The target, a histidine kinase from Chloroflexota (possibly a single domain of it): MSKFVRDVMSRSVITCTPDTPLVEAARRMTDNQINALVVLDEDGEICGLVSRTDLVRVYNQDYAGMTVEDVMTPHVTTVIPDIPVAAAAQLMLDNKVDRLVIVHPRPATQRPVGVLSLSDIVREMARA

The starting design, a minibinder of 63 residues: PPLTLKDYMKLAQEAYNAIVDLKRQLRKNPGAPGAERARTKAEIAEWKAIYDKLYAIIRELSQ

Predicted complex (target, then binder):
């Protein structure tokens, strides 16, 4: 009946680091046909999210010298796979975010296991 | 009234944001004194413990 985030999320997580040059982040988004990268710190834990919108926001600046940390969203909305999709969707609306990063079932590790996007939710609605 | 799944998720998000902010502080200040870095790491550990407790409750409420 109700579905869990793990049933709808994309399990393909493309990552980068805070030190990744913006040009490389743009290349990864283009090459992988994705709109955001999860940013991992040196411990492999989530420290941000960088999106196409974040990159476009600095197009008219000297972006060639900038890194992901300069433009990323550091307060990423996260959930575990075991919550209902309905709760996750409401969280996305309440926080006004297009994506949730799904974290390892052992809390506090902050390791990404997936991404839930508005597109994933719409695709699920289309299967009804 | 009792706290809901939504309330606990909001609290967990606040704990997560605190962890991220403290880790960003460490990353942006690599030359900070060792005692200050140790205090910040201890604070991170405290927030991680809070986060773990909140997510145990969230997992129970999600069933």
């Amino acid at each position: 009946m109700s579905k869990f985030v793990r049933d709808v999320m994309s399990r393909s997580v493309i990552t980068c680091t805070p030190d990744t040059p913006l040009v490389e982040a743009a290349r990864r988004m283009t090459d992988n046909q994705i709109n955001a990268l999860v940013v991992l710190d040196e411990d492999g834990e989530i420290c941000g999210l960088v999106s196409r919108t974040d990159l476009v926001r600095v197009y008219n600046q000297d972006y060639a010298g900038m890194t992901v940390e300069d433009v990323m969203t550091p307060h990423v909305t996260t959930v575990i796979p075991d919550i209902p999709v309905a709760a996750a969707a409401q969280l996305m609306l309440d926080n006004k975010v297009d994506r949730l990063v799904i974290v390892h079932p052992r809390p506090a590790t902050q390791r990404p296991v997936g991404v839930l996007s508005l597109s994933d939710i719409v695709r699920e609605m289309a299967r009804a | 009234p009792p706290l809901t799944l939504k309330d606990y998720m909001k609290l967990a998000q606040e704990a997560y944001n605190a962890i991220v902010d403290l880790k960003r502080q460490l990353r942006k200040n690599p030359g900070a004194p060792g005692a200050e870095r140790a205090r910040t790491k201890a604070e991170i550990a405290e927030w991680k413990a809070i986060y773990d407790k909140l997510y145990a409750i969230i997992r129970e409420l999600s069933q």

The site consists mostly of target loops, and the binder lays two helices across them. Helix 1 runs along target His75 to Thr78 and brings lysines and arginines up to the target's acidic Asp41, Asp43, Glu45, Glu69 and Asp94. Helix 2 covers target Ile80 and the loop from Pro105 to Gln110. All structures and binding outcomes here are predictions, with no measurements behind them. Each step makes one edit to the best design so far and is judged against that design.

Incorporating Asn17Gln, the first step, is predicted to reduce affinity. On helix 1 of the binder, Asn17 rests against target His75. Glutamine reaches one methylene farther and adds hydrogen bonds to that histidine and to the backbone of target Pro74 and Val76. Elsewhere, however, binder Asp21 loses its hydrogen bond to His75, binder Tyr16 its bond to the backbone of target Ile46, and binder Arg24 its salt bridge with target Glu69. Despite some added packing, the longer side chain seems to cost its neighbours more than it contributes. Asn17 stays.

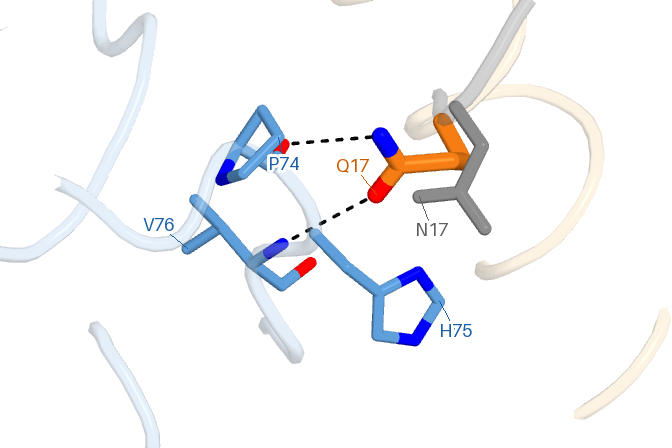
Asn17Gln beside target Pro74, His75 and Val76, with the old side chain in gray, the new one in orange and target residues in blue. These views use one predicted model apiece and draw its polar contacts as dashes; the text goes by what most predictions agree on, which may be fewer bonds.

The computed verdict on Asp21Asn is that it lowers affinity. One turn farther along helix 1, Asp21 touches target His75 and hydrogen-bonds to it. Asparagine keeps both interactions but removes the negative charge, which suggests that a carboxylate is the better partner for this histidine. Binder Tyr16 also loses its bond to the target backbone while helix 2 gains contacts, so charge may be only part of the explanation. The edit is dropped.

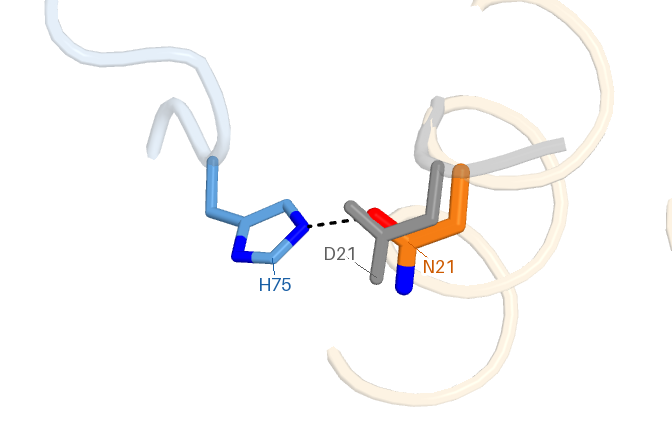
Asp21Asn next to target His75.

With Asn17Thr, the design is expected to be a poorer binder than the best design so far. Threonine lies against target His75 just as asparagine does, and the contacts do not explain the decline. One possibility is that a side chain branched at its beta carbon sits less comfortably at this point in the helix. The binder keeps Asn17.

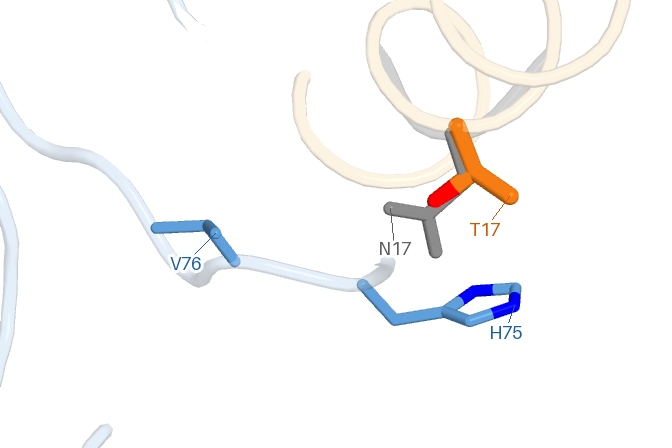
Asn17Thr with target His75 and Val76.

Modelled binding after Met9Tyr is about the same. Met9, early in helix 1, only grazes a hydrophobic patch formed by target Val79, Ile83 and Leu91. The tyrosine ring settles more firmly against Val79 and Ile83, and binder Arg24 gains a hydrogen bond to the backbone of target Glu69. The fuller contact brings no clear advantage, so methionine remains.

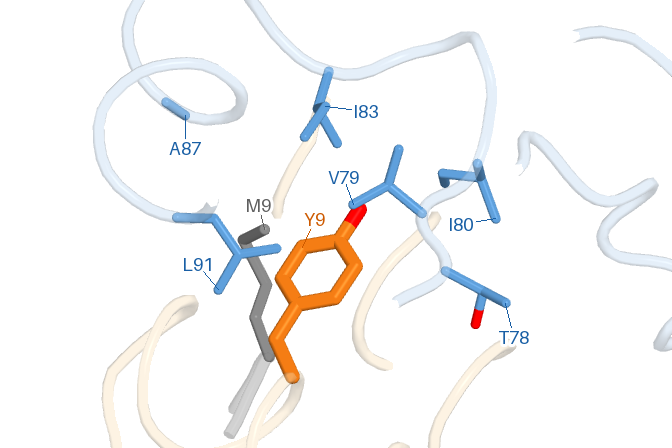
Met9Tyr among target Val79, Ile83, Ala87 and Leu91.

Predicted affinity for the Tyr55Ile variant goes up. On helix 2, Tyr55 leans on target Ile80. Isoleucine holds that contact and also meets target Pro105, while binder Arg59 comes to rest on Ile80 and binder Tyr51 gives up its packing against target Gln110. Isoleucine and proline present a nonpolar surface, which a compact aliphatic side chain plausibly fits better than a long ring with a polar tip. This variant becomes the best design so far.

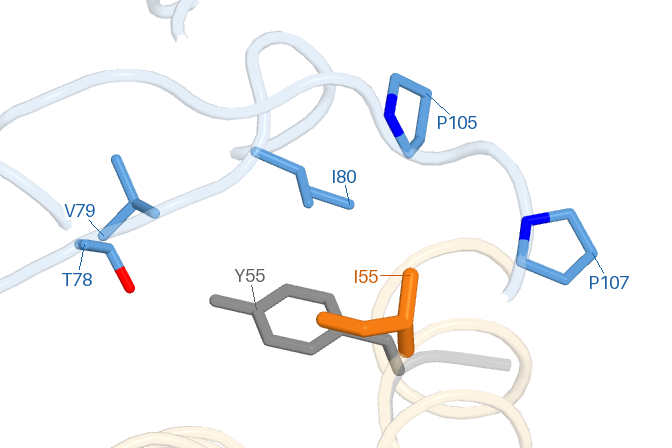
Tyr55Ile near target Val79, Ile80, Pro105 and Pro107.

For Asn17Gln, now made alongside Ile55, the model expects binding to fall. Where asparagine simply touches target His75, glutamine again hydrogen-bonds to it and to the backbone of target Pro74 and Val76. Binder Gln13 gains contacts too, but binder Asp21 parts from His75 altogether. The bond between Asp21 and His75 disappears in both steps that try this edit, making its loss a reasonable suspect. The edit is set aside.

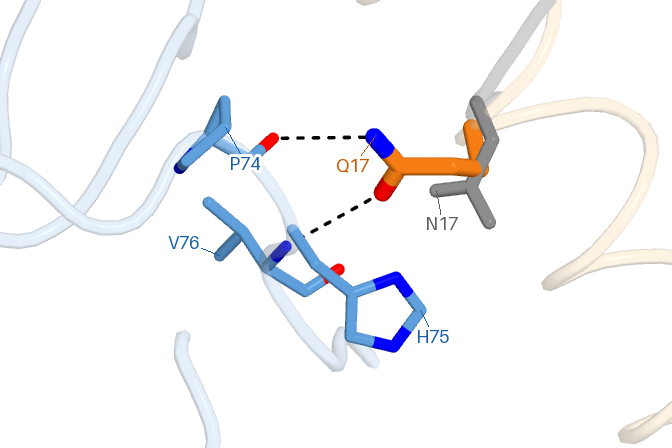
Asn17Gln with target Pro74, His75 and Val76.

Introducing Asp52Trp is predicted to leave affinity essentially unaltered. Asp52, on helix 2, touches target Pro107 and Ala108 and hydrogen-bonds to the backbone of the latter. Tryptophan gives up that bond and spreads over target Pro105, Arg106, Pro107 and Gln110, while binder Lys48 loses touch with Ala108. The gains and losses appear to cancel, and the edit is not carried forward.

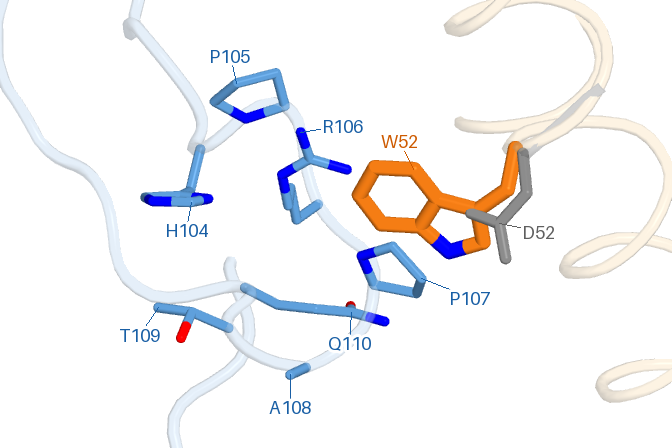
Asp52Trp against the target residues from His104 to Gln110.

The prediction classes Asp21Ala as affinity-reducing. A methyl group cannot replace the aspartate's hydrogen bond to target His75, and alanine finds no lasting contact with the target. Binder Asn17 also slips off the histidine. Together with the asparagine variant, this suggests that position 21 benefits from both the reach and the charge of aspartate, which is retained.

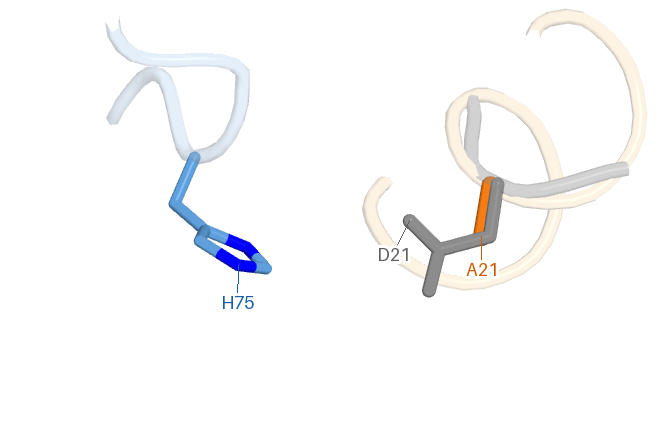
Asp21Ala beside target His75.

Ile58Val in the binder is expected to perform on par with the best design so far. Near the end of helix 2, Ile58 sits against target Ile80. Valine, shorter by one carbon, only brushes target Ile80 and Ile83. Close packing from this position apparently contributes little, but trimming it offers no benefit either, so Ile58 stays.

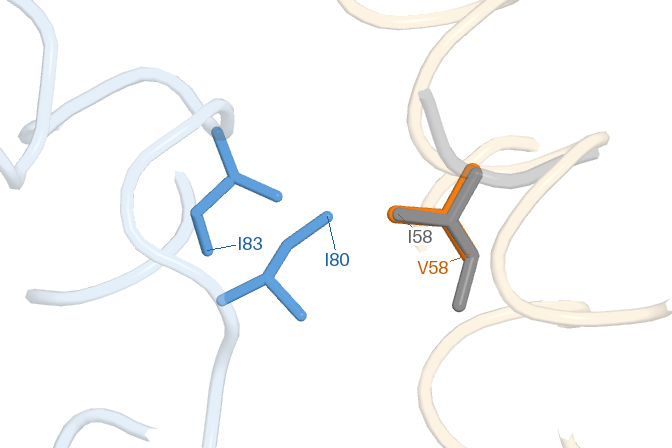
Ile58Val with target Ile80 and Ile83.

Computed binding after Asp52Ala is stronger. The aspartate's packing against target Pro107 and its hydrogen bond to the backbone of target Ala108 disappear, leaving alanine in light contact with Ala108. Binder Ile55 now reaches Ala108, while binder Lys48 leaves it. Alanine favors a helix and avoids the cost of stripping water from a charge beside a largely nonpolar stretch of loop. Since tryptophan also removes the charge without a clear gain, small size or helix preference probably matters as well. Ala52 joins Ile55 in the best design so far.

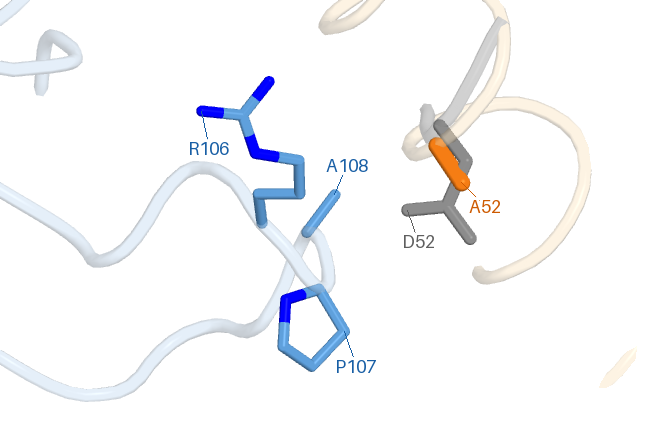
Asp52Ala beside target Arg106, Pro107 and Ala108.

Predicted affinity for the Lys48Asn variant stays about the same. Lys48, on helix 2, forms a salt bridge with target Glu45, whereas the shorter, neutral asparagine has no stable partner on the target. Binder Tyr51 regains its packing against target Gln110. That may offset the loss, or the bridge may be worth little because binder Lys23 also pairs with Glu45. Lys48 is kept.

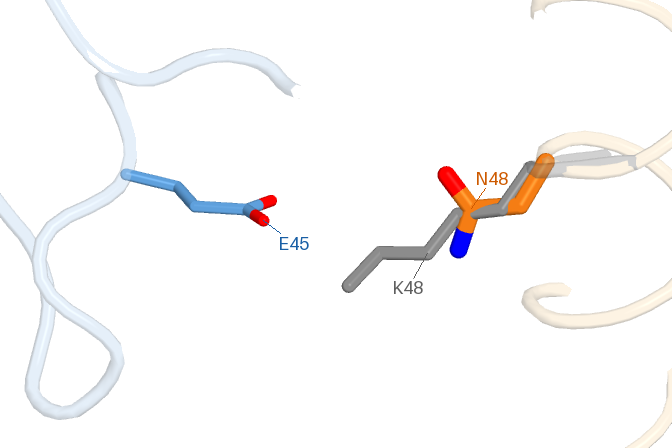
Lys48Asn with target Glu45.

For Arg59Asp, the model expects binding to hold. Arg59, late in helix 2, touches target Ile80 and pairs with target Asp82, but lies close to the positive charge of target Arg106. Aspartate reverses the arrangement: it pairs with Arg106, touches target Pro105 and sits near the negative Asp82. Either charge meets both attraction and repulsion here, which may be why the reversal makes so little difference. Arginine remains.

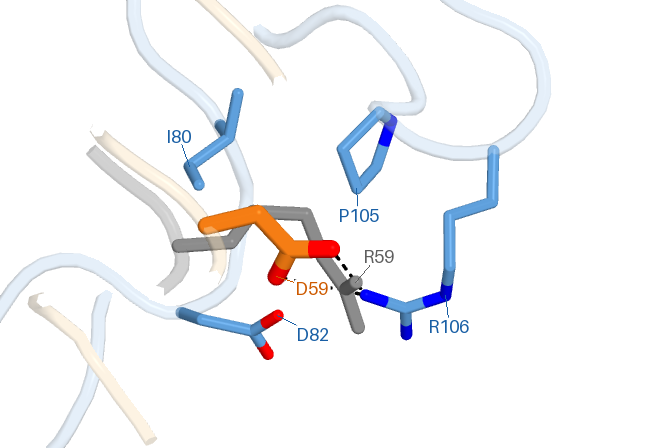
Arg59Asp among target Ile80, Asp82, Pro105 and Arg106.

Incorporating Tyr16Phe is predicted to boost affinity. In the middle of helix 1, Tyr16 nestles among target Ile46, Val76, Thr78 and Gln110. In the best design so far, it lacks the hydrogen bond to the Ile46 backbone that it makes in the starting design. Phenylalanine keeps the ring against Ile46, Thr78 and Gln110 and exchanges Val76 for target Val103. Binder Gln13 gains a hydrogen bond to Thr78, although some packing on target Pro74 and Pro105 is lost. A likely reading is that this largely nonpolar pocket is better off without a poorly satisfied hydroxyl. Phe16 is carried forward.

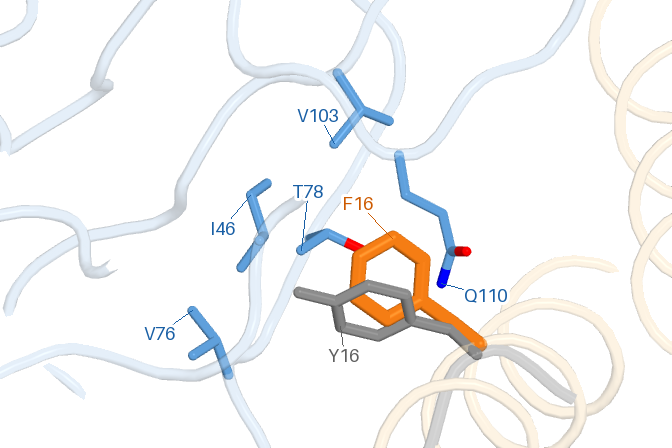
Tyr16Phe among target Ile46, Val76, Thr78, Val103 and Gln110.

Gln13Asp is computed to be an affinity-reducing edit. From helix 1, Gln13 hydrogen-bonds to the backbone of target Val76 and Thr78 and to the Thr78 side chain. Aspartate is shorter, has no side-chain hydrogen to donate, and scarcely reaches this stretch. Binder Met9 and Asn17 pick up contacts, but binder Asp21 loses its hold on target His75. The glutamine's length and amide group both seem suited to the exposed backbone, and it stays.

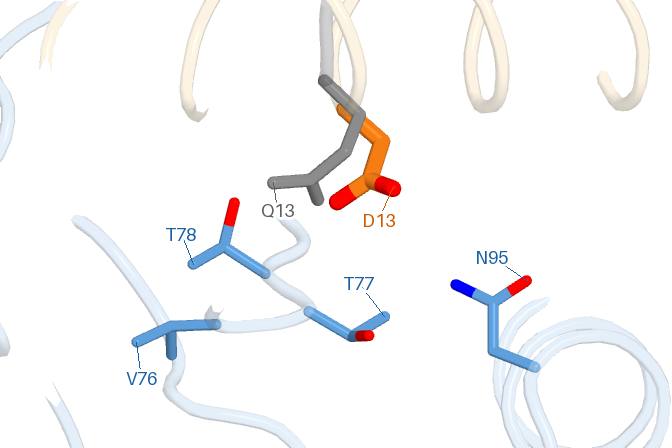
Gln13Asp near target Val76, Thr77, Thr78 and Asn95.

With Val20Thr, the binder is predicted to be roughly level with the best design so far. Val20, on helix 1, lies against target Cys47. Threonine has nearly the same shape, with a hydroxyl in place of a methyl, and preserves that contact, while binder Met9 gains one with target Leu91. Shape may count for more than polarity at this spot. Valine is retained.

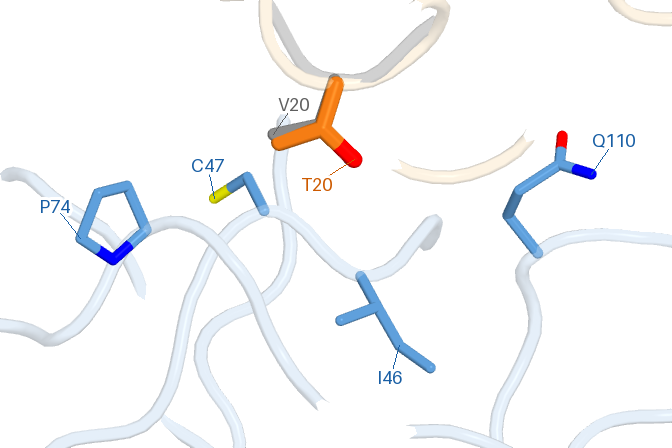
Val20Thr with target Ile46, Cys47, Pro74 and Gln110.

Modelled binding after Lys28Gly is about the same. At the end of helix 1, Lys28 rests against target Glu69 and forms a salt bridge with it. Glycine gives up both interactions, and binder Arg24 gains a contact with target Pro74. Binder Arg27 also pairs with Glu69, which may make the lysine dispensable. The edit is not adopted.

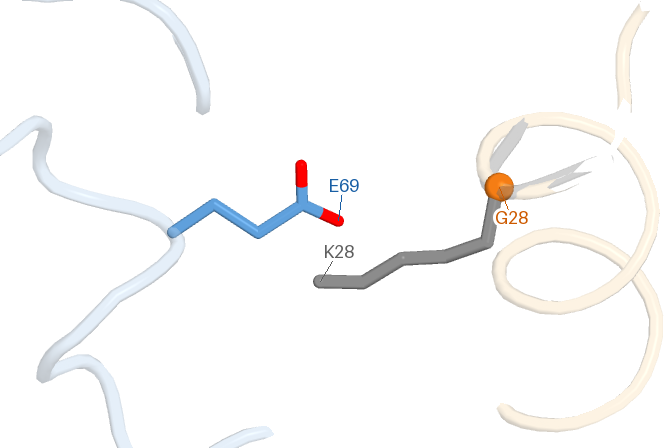
Lys28Gly beside target Glu69.

The best design overall combines Tyr16Phe, Asp52Ala and Tyr55Ile. It is predicted to bind far better than the starting design, and its interface is modelled with confidence. Its sequence is: PPLTLKDYMKLAQEAFNAIVDLKRQLRKNPGAPGAERARTKAEIAEWKAIYAKLIAIIRELSQ

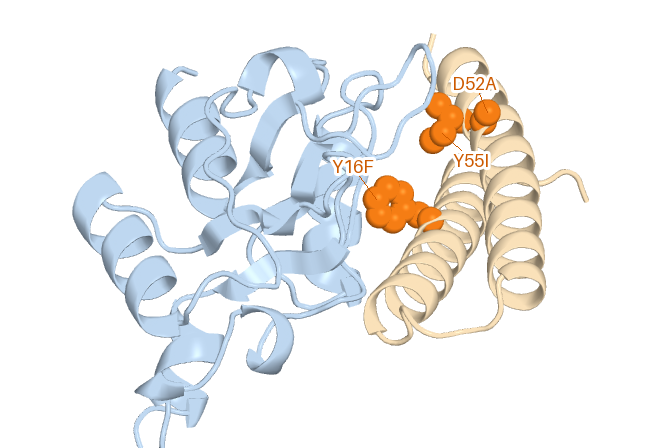
The whole final complex, with the target in pale blue, the binder in pale orange and the side chains changed by Tyr16Phe, Asp52Ala and Tyr55Ile as orange spheres.

Against this target, the predictions favor a binder anchored by the middle of helix 1. That means glutamine at position 13 to bond with the backbone of target Val76 and Thr78, an aromatic ring without a hydroxyl at 16 for the pocket by target Ile46 and Val103, and asparagine at 17 with aspartate at 21 to engage target His75. On helix 2, they favor a compact hydrophobic side chain at 55 against target Ile80 and a small, uncharged one at 52 beside target Ala108.

Around this core, binder Lys6, Lys23 and Arg27 pair with the target's acidic residues, though no step tests them. Binder positions 9, 20, 28, 48, 58 and 59 each tolerate the substitution tried, with little predicted change. What the predictions discourage is a short acid at 13, loss of the carboxylate at 21, and a longer or beta-branched side chain at 17. They also give no reason to add contacts for their own sake: extra bulk at 9 or 52 earns no clear gain, and the new hydrogen bonds from position 17 come with the loss of the bond between binder Asp21 and target His75.